Biochemist: A phenylalanine flanked by isoleucines marks this site on a SET domain-containing protein-lysine N-methyltransferase.

The target sequence is: MDVSTYISQKGKKGAKSKIEGRGLLAVKPIKKGEIVAIKGGHIIDWETLKKHEKLIGASYLQIADDFILAPLTKSEIDKVMMFLNHSCSPNVGVRGEITFVAMRDIKAGEELTIDYAMIDDNNYRMKCSCGARNCRKVVTGKDWKRKDLQRKYGNYFSTFLLAKIKREK

The starting 66-residue minibinder is: MKPPFGDYKFKNEKAYRKLLYVLRGQYKELAKESKDTNPEAYKFSLIILKEIEKLIKISLKKEKKK

Here is the predicted structure of the unmutated complex.
């Protein structure tokens, strides 16, 4: 079963990242609102993620409280991965659960990045090396709760997170 | 281009089906928007919708077995 991620022709995946490892790079100008990626993968739960943790690593996307998109075979990893690194000053946001859009006009040569606050409600925690002046230094799977980020990103959170934000007032 | 979703047995099949209905709605809207403006996104959304419909049918069959 082959489950590929769509990447815009204006993006180049797997390019060298100034943030970490490999990233997604704009090779042509991208207008605000344009789709840059649509995440593929298998729908699995957290139990299955744990069983395949060594294979999957960080190559997953949470799409609901209990569900994740992930590769399940070695050959799927590169096909499924968006190479969308975290930045505390991102240029990509979420539309729905699996569609990623430019939040502003993006110049050719810029790396496409997202704030993981827009996609995670889990126990994830990492030291951040994005290099942004406003870097949080630590990024967690609970950052969606921060009021300043809610104001900053507006409706660009994944849908399941927007529902949670509305419930918390 | 391949569909993005696999099929797994889940502890909460109702929650899984609810997610599938949400995704179907999102991809129906994406297809409508992209039909005349983004041929690649349109083609991809149709492929995903077909896979989502298959997954919904499979999930409903699991419910009827009980």
């Amino acid at each position: 079963m082959d489950v590929s991620t769509y990447i815009s022709q204006k993006g180049k995946k797997g390019a060298k990242s100034k943030i970490e490892g490999r990233g997604l790079l704009a090779v042509k100008p991208i207008k605000k609102g344009e789709i840059v990626a649509i995440k593929g993968g298998h729908i699995i739960d957290w139990e299955t993620l744990k069983k395949h943790e060594k294979l999957i690593g960080a190559s997953y996307l949470q799409i609901a409280d209990d569900f994740i998109l992930a590769p399940l075979t070695k050959s799927e990893i590169d096909k499924v991965m968006m190479f969308l690194n975290h930045s505390c000053s991102p240029n990509v946001g979420v539309r729905g659960e699996i569609t990623f859009v430019a939040m502003r006009d993006i110049k050719a040569g810029e790396e496409l990045t997202i704030d993981y606050a827009m996609i995670d409600d889990n126990n994830y925690r990492m030291k951040c090396s994005c290099g942004a002046r406003n870097c949080r230094k630590v990024v967690t799977g609970k950052d969606w709760k921060r009021k300043d980020l809610q104001r900053k990103y507006g409706n660009y959170f994944s849908t399941f997170l927007l529902a949670k934000i509305k419930r918390e007032k | 281009m391949k569909p993005p979703f696999g099929d797994y047995k889940f502890k909460n099949e109702k929650a899984y089906r609810k997610l599938l209905y949400v995704l179907r709605g999102q991809y129906k809207e994406l297809a409508k928007e992209s039909k005349d403006t983004n041929p690649e996104a349109y083609k991809f959304s149709l492929i995903i919708l077909k896979e989502i419909e298959k997954l919904i049918k499979i999930s409903l069959k699991k419910e009827k077995k009980k």

How do they meet?

Structural biologist: All structures and binding effects here come from prediction, not laboratory measurement. The binder's first helix runs from target Phe67 and Ile43 toward Ile98 and Arg95, while its second meets target Tyr6 and Ile38.

Biochemist: What's the binding outcome of the binder mutations Y16F/L23F?

Structural biologist: A predicted reduction, so the start remains the running best. Binder Phe16 keeps the tyrosine's partners, and Phe23 reaches beyond target Glu97 to Ile43, Ile63 and Ile98. These contacts don't explain the decline.

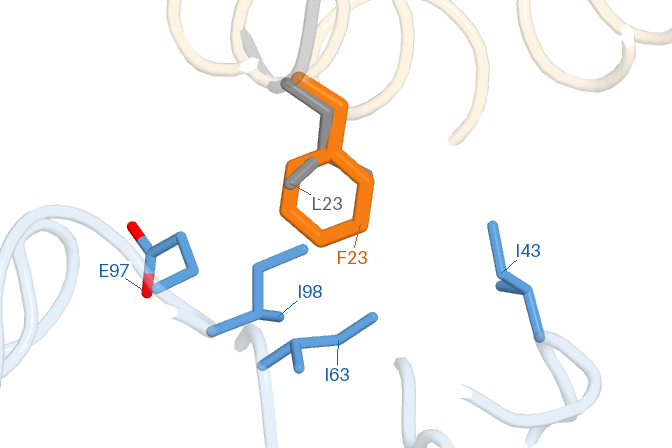
L23F beside target Ile43, Ile63, Glu97 and Ile98, with the old side chain gray, the new orange and target residues blue. Throughout, dashed lines are the polar contacts of just the one model drawn; the text goes by what most predictions agree on, which may be fewer bonds.

Biochemist: Report the expected outcome of Y16I/L20E/Y27W/F44L relative to the running best.

Structural biologist: Likely much impaired, and the binder cannot be placed reliably. Its original rings at 16, 27 and 44 cover hydrophobic target residues, including Phe67, Ile98 and Tyr6. Reshaping them together may spoil the fit.

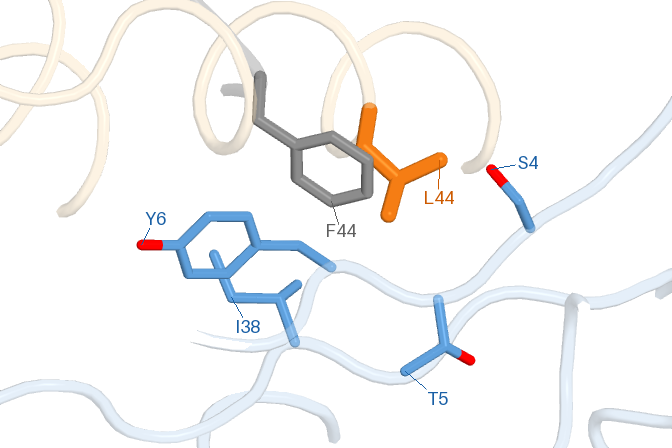
F44L near target Tyr6 and Ile38.

Biochemist: Suppose K2Q/Q26E were present. Would this become a poorer binder?

Structural biologist: No, a better one by prediction, and both mutations carry forward. Binder Gln26 hydrogen-bonds to target Glu97's backbone; Glu26 adds the backbones of Ile98 and Thr99, plus Thr99's side chain. A carboxylate plausibly suits these amide and hydroxyl donors. However, binder residue 2 also moves from target Val3 to Met1 and His42, so credit is uncertain.

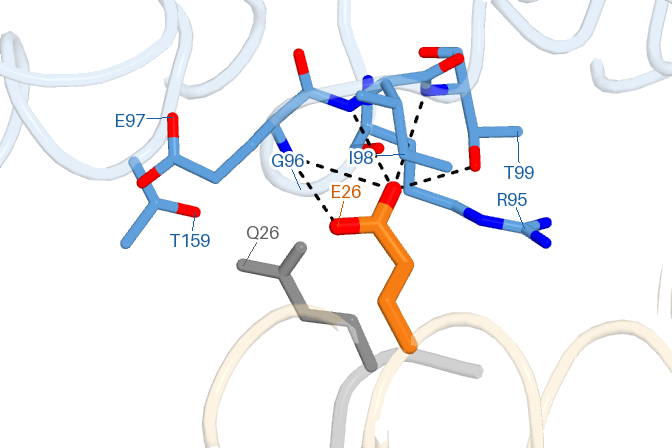
Q26E beside target Glu97, Ile98 and Thr99.

Biochemist: What's the outcome of L19V/Y27F?

Structural biologist: A reduction in predicted binding. Binder Val19 still meets target Ile63 and Phe67, but Phe27 lacks the hydroxyl that bonds to target Lys39's backbone. That may contribute, though contacts also shift elsewhere.

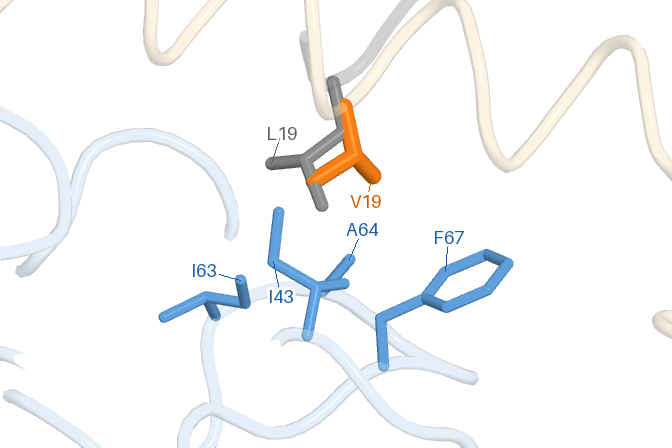
L19V near target Ile63 and Phe67.

Biochemist: Give the expectation for L20P/L23Y/L30K/E33M.

Structural biologist: Likely severely impaired, with no dependable binding position. Proline may disrupt the first helix, binder Lys30 replaces a leucine lying against target Ile38, and binder Met33 cannot keep the salt bridge to target Arg95.

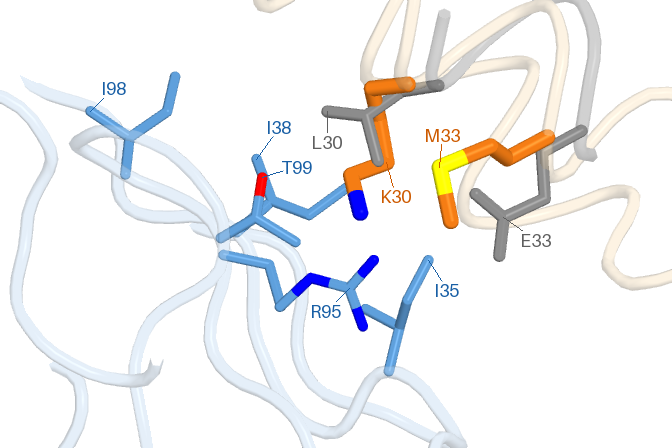
L30K/E33M near target Ile38, Arg95 and Thr99.

Biochemist: Would P4E/L19V/A41L/I48R make a poorer binder?

Structural biologist: No, a better one as modelled, and it becomes the running best. Binder Leu41 spans target Tyr6 and Ile38, where alanine reaches only Tyr6. Binder Arg48, unlike the unengaged isoleucine, touches target Val3 and hydrogen-bonds to the Asp2 and Ser4 backbones. Either gain could help. Binder residue 4 stays free and 19 keeps its partners, while Tyr27 loses its bond to target Lys39, so that bond seems dispensable.

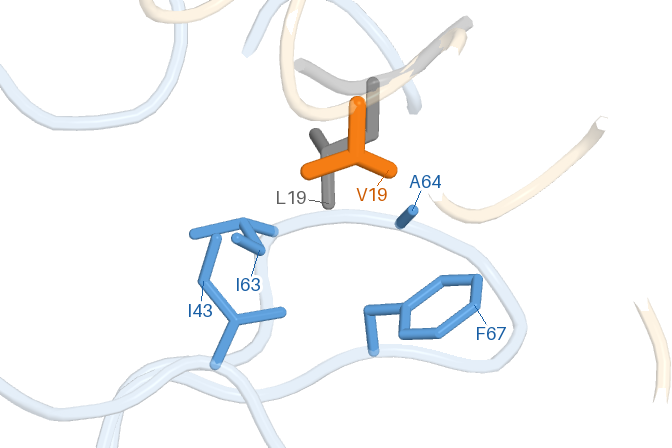
L19V among target Ile43, Ile63 and Phe67.

Biochemist: What comes of A15D/Y16W/E26M/F44L?

Structural biologist: A large predicted reduction. Binder Met26 forfeits glutamate's hydrogen bonds, and Leu44 loses target Ile38 and only grazes Tyr6. Binder Asp15 also brings negative charge near target Asp66, while Trp16 keeps the tyrosine's contacts. Several penalties probably combine.

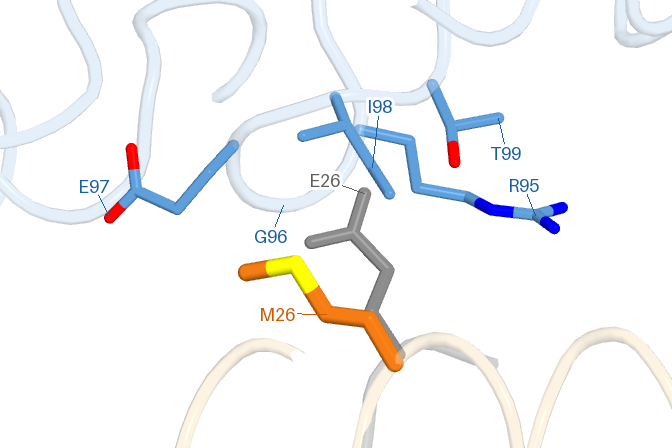
E26M beside target Glu97, Ile98 and Thr99.

Biochemist: Report the expected outcome of F5M/L41F/R48H/E51R.

Structural biologist: Likely comparable, so the running best stands. Binder Met5 releases target Thr48 and Leu72, while Phe41 adds target Ile35. The bond to target Asp2's backbone passes from binder residue 48 to Arg51, so gains may offset losses.

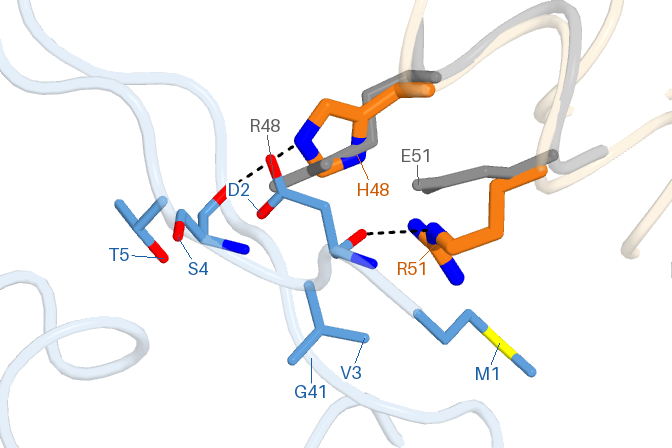
R48H/E51R near target Asp2, Val3 and Ser4.

Biochemist: Suppose D7T/A15K were present. Would binding suffer?

Structural biologist: No, it is predicted to be about as good. Binder residue 7 remains unengaged. Binder Lys15 keeps target Phe67 and adds a salt bridge to Asp66, perhaps worth little because water competes for both charges.

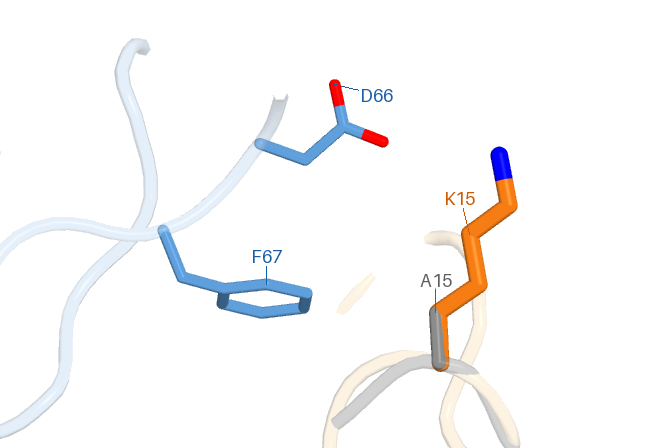
A15K beside target Asp66 and Phe67.

Biochemist: What's the outcome of L23A/L30R/L41K/E51D?

Structural biologist: A steep drop in computed binding. Binder Ala23 largely gives up leucine's hold on target Ile43 and Ile98. Binder Arg30 and Lys41 put charged side chains against hydrophobic target Ile38, with the arginine also near target Arg95. New hydrogen bonds to target Thr99 and Asp2 apparently cannot compensate.

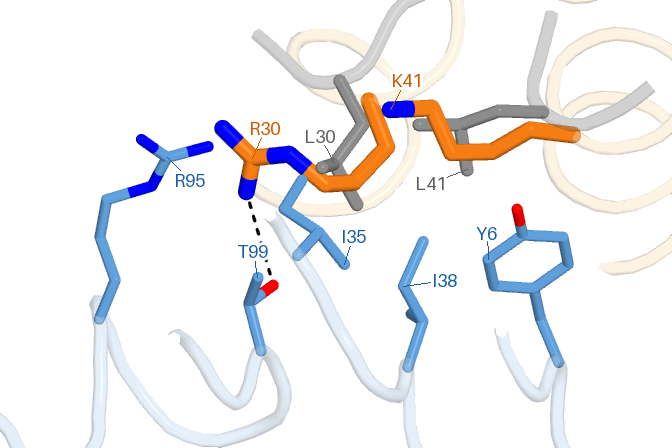
L30R/L41K near target Tyr6, Ile38 and Arg95.

Biochemist: How should A15K/R48K compare with the running best?

Structural biologist: Likely comparable. Binder Lys15 again pairs with target Asp66. Binder Lys48 loses target Val3 but preserves the Asp2 and Ser4 backbone bonds, suggesting lysine can stand in as the donor.

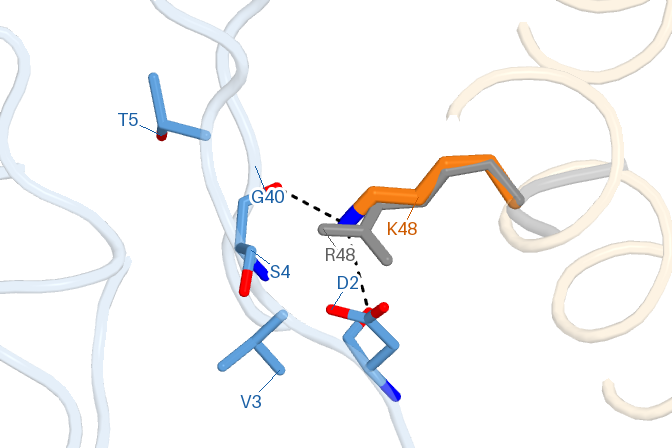
R48K beside target Asp2, Val3 and Ser4.

Biochemist: Would F5W/F10L/E33V/E51H weaken binding?

Structural biologist: No, modelled binding is about the same. Binder Trp5 disengages, Leu10 loses target Ile44 but retains Asp45 and Phe67, and His51 still touches target Met1. Binder Val33 abandons the salt bridge to target Arg95, which therefore looks nonessential.

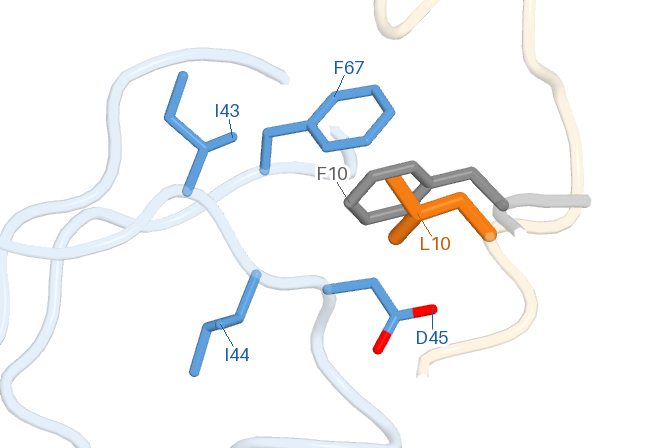
F10L near target Ile44, Asp45 and Phe67.

Biochemist: What does N12R/V22Y do to binding?

Structural biologist: No meaningful shift is predicted. Both original residues only skim the target. Binder Arg12 now pairs with target Asp45, and Tyr22 hydrogen-bonds to target Thr159. Meanwhile binder Phe10 loses target Ile44 and Asp45, possibly cancelling the gains.

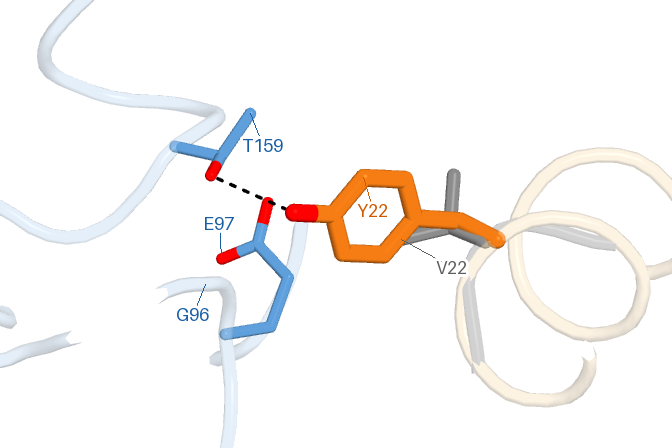
V22Y beside target Gly96, Glu97 and Thr159.

Biochemist: Give the expected outcome of L41Y/E51W.

Structural biologist: Likely impaired. Binder Tyr41 keeps target Tyr6 but loses Ile38, while Trp51 stays against target Met1. An earlier variant tolerates phenylalanine at 41, so the hydroxyl may fit this hydrophobic patch poorly, though neither mutation is isolated.

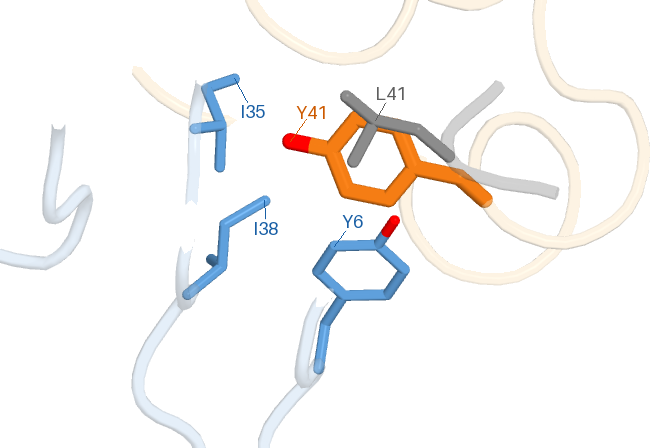
L41Y near target Tyr6, Ile35 and Ile38.

Biochemist: Suppose F10N/E33M/L41S/R48W were present. A poorer binder?

Structural biologist: Yes, far poorer by prediction. Binder Asn10 leaves target Phe67 and Ser41 leaves target Ile38, so lost hydrophobic cover is a plausible cause. Binder Met33 also drops the salt bridge, and Trp48 exchanges backbone hydrogen bonds for broader surface contact.

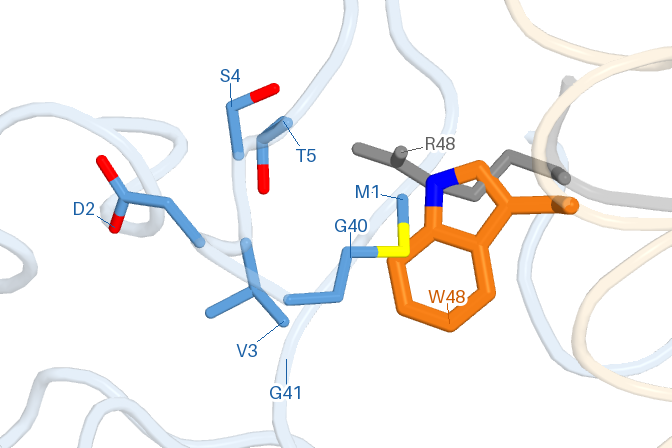
R48W among target Met1, Val3, Gly40 and Gly41.

Biochemist: What's the outcome of F5W/F10I?

Structural biologist: No meaningful computed shift. Binder residue 5 relocates to target His42 and Ile43. Binder Ile10 loses target Ile44 and Asp45 but still covers Phe67, which may be what matters there.

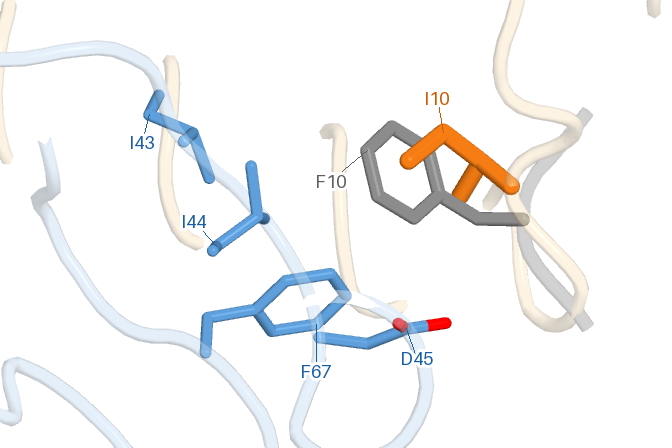
F10I near target Ile44, Asp45 and Phe67.

Biochemist: Report the expectation for Q2S/S34T/F44Y/R48Q.

Structural biologist: Likely comparable. Binder residues 2 and 34 hardly participate. Binder Tyr44 keeps its ring against target Tyr6 and Ile38 and bonds to Ser4's backbone, perhaps replacing the bond that binder Gln48 gives up.

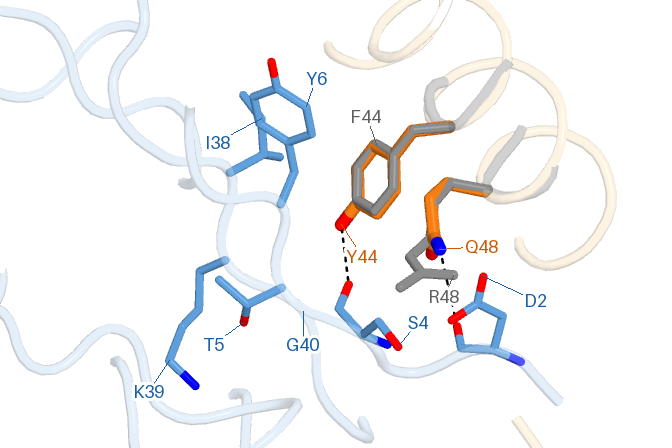
F44Y/R48Q beside target Asp2, Ser4, Tyr6 and Ile38.

Biochemist: Would F5S/A15K/E29R/E51Y make a poorer binder?

Structural biologist: No, it is expected to be about as good. Binder Ser5 trades target Thr48 and Leu72 for a bond to Ile43's backbone, Lys15 pairs with target Asp66, and Tyr51 stays on target Met1. Binder Arg29 newly approaches target Arg95, where repulsion may offset any gain.

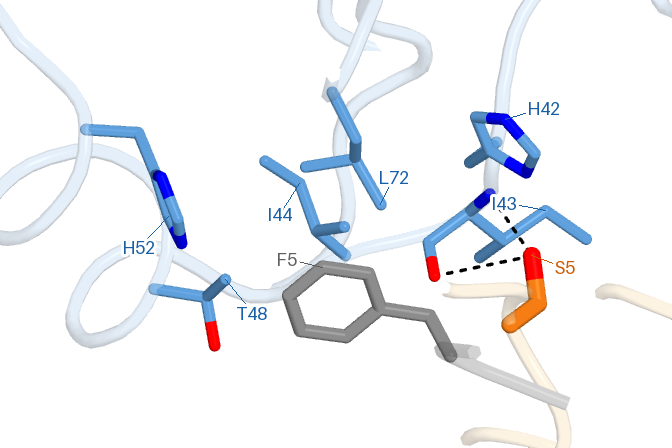
F5S near target Ile43, Thr48 and Leu72.

Biochemist: Which design is best overall?

Structural biologist: The variant carrying K2Q/P4E/L19V/Q26E/A41L/I48R, predicted to bind far better than the start through a confidently modelled interface.

Its sequence is: MQPEFGDYKFKNEKAYRKVLYVLRGEYKELAKESKDTNPELYKFSLIRLKEIEKLIKISLKKEKKK

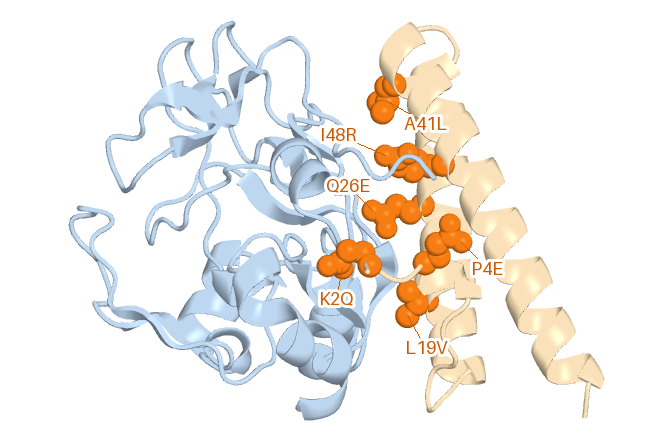
The whole final complex, with the target pale blue, the binder pale orange and side chains that differ from the start as orange spheres.

Biochemist: What does this target want from a binder?

Structural biologist: The predictions favor hydrophobic cover combined with hydrogen bonds to the target's backbone, though grouped mutations make each preference an inference. Around target Phe67, they favor a hydrophobic binder residue at 10, alongside Tyr16 and Val19. Binder Leu23, Tyr27 and Leu30 continue across target Ile43, Ile98 and Ile38. Against target Tyr6 and Ile38, leucine or phenylalanine suits binder position 41, and an aromatic ring suits 44.

For polar anchors, they favor binder Glu26 facing target Glu97 through Thr99, and a donor such as arginine or lysine at 48 facing target Asp2 and Ser4. Binder position 5 is permissive, and extra salt bridges bring no evident gain.

They disfavor variants with proline inside the first helix, smaller side chains at 23 or 44, charge at 30, a polar residue at 41, or an acid beside target Asp66.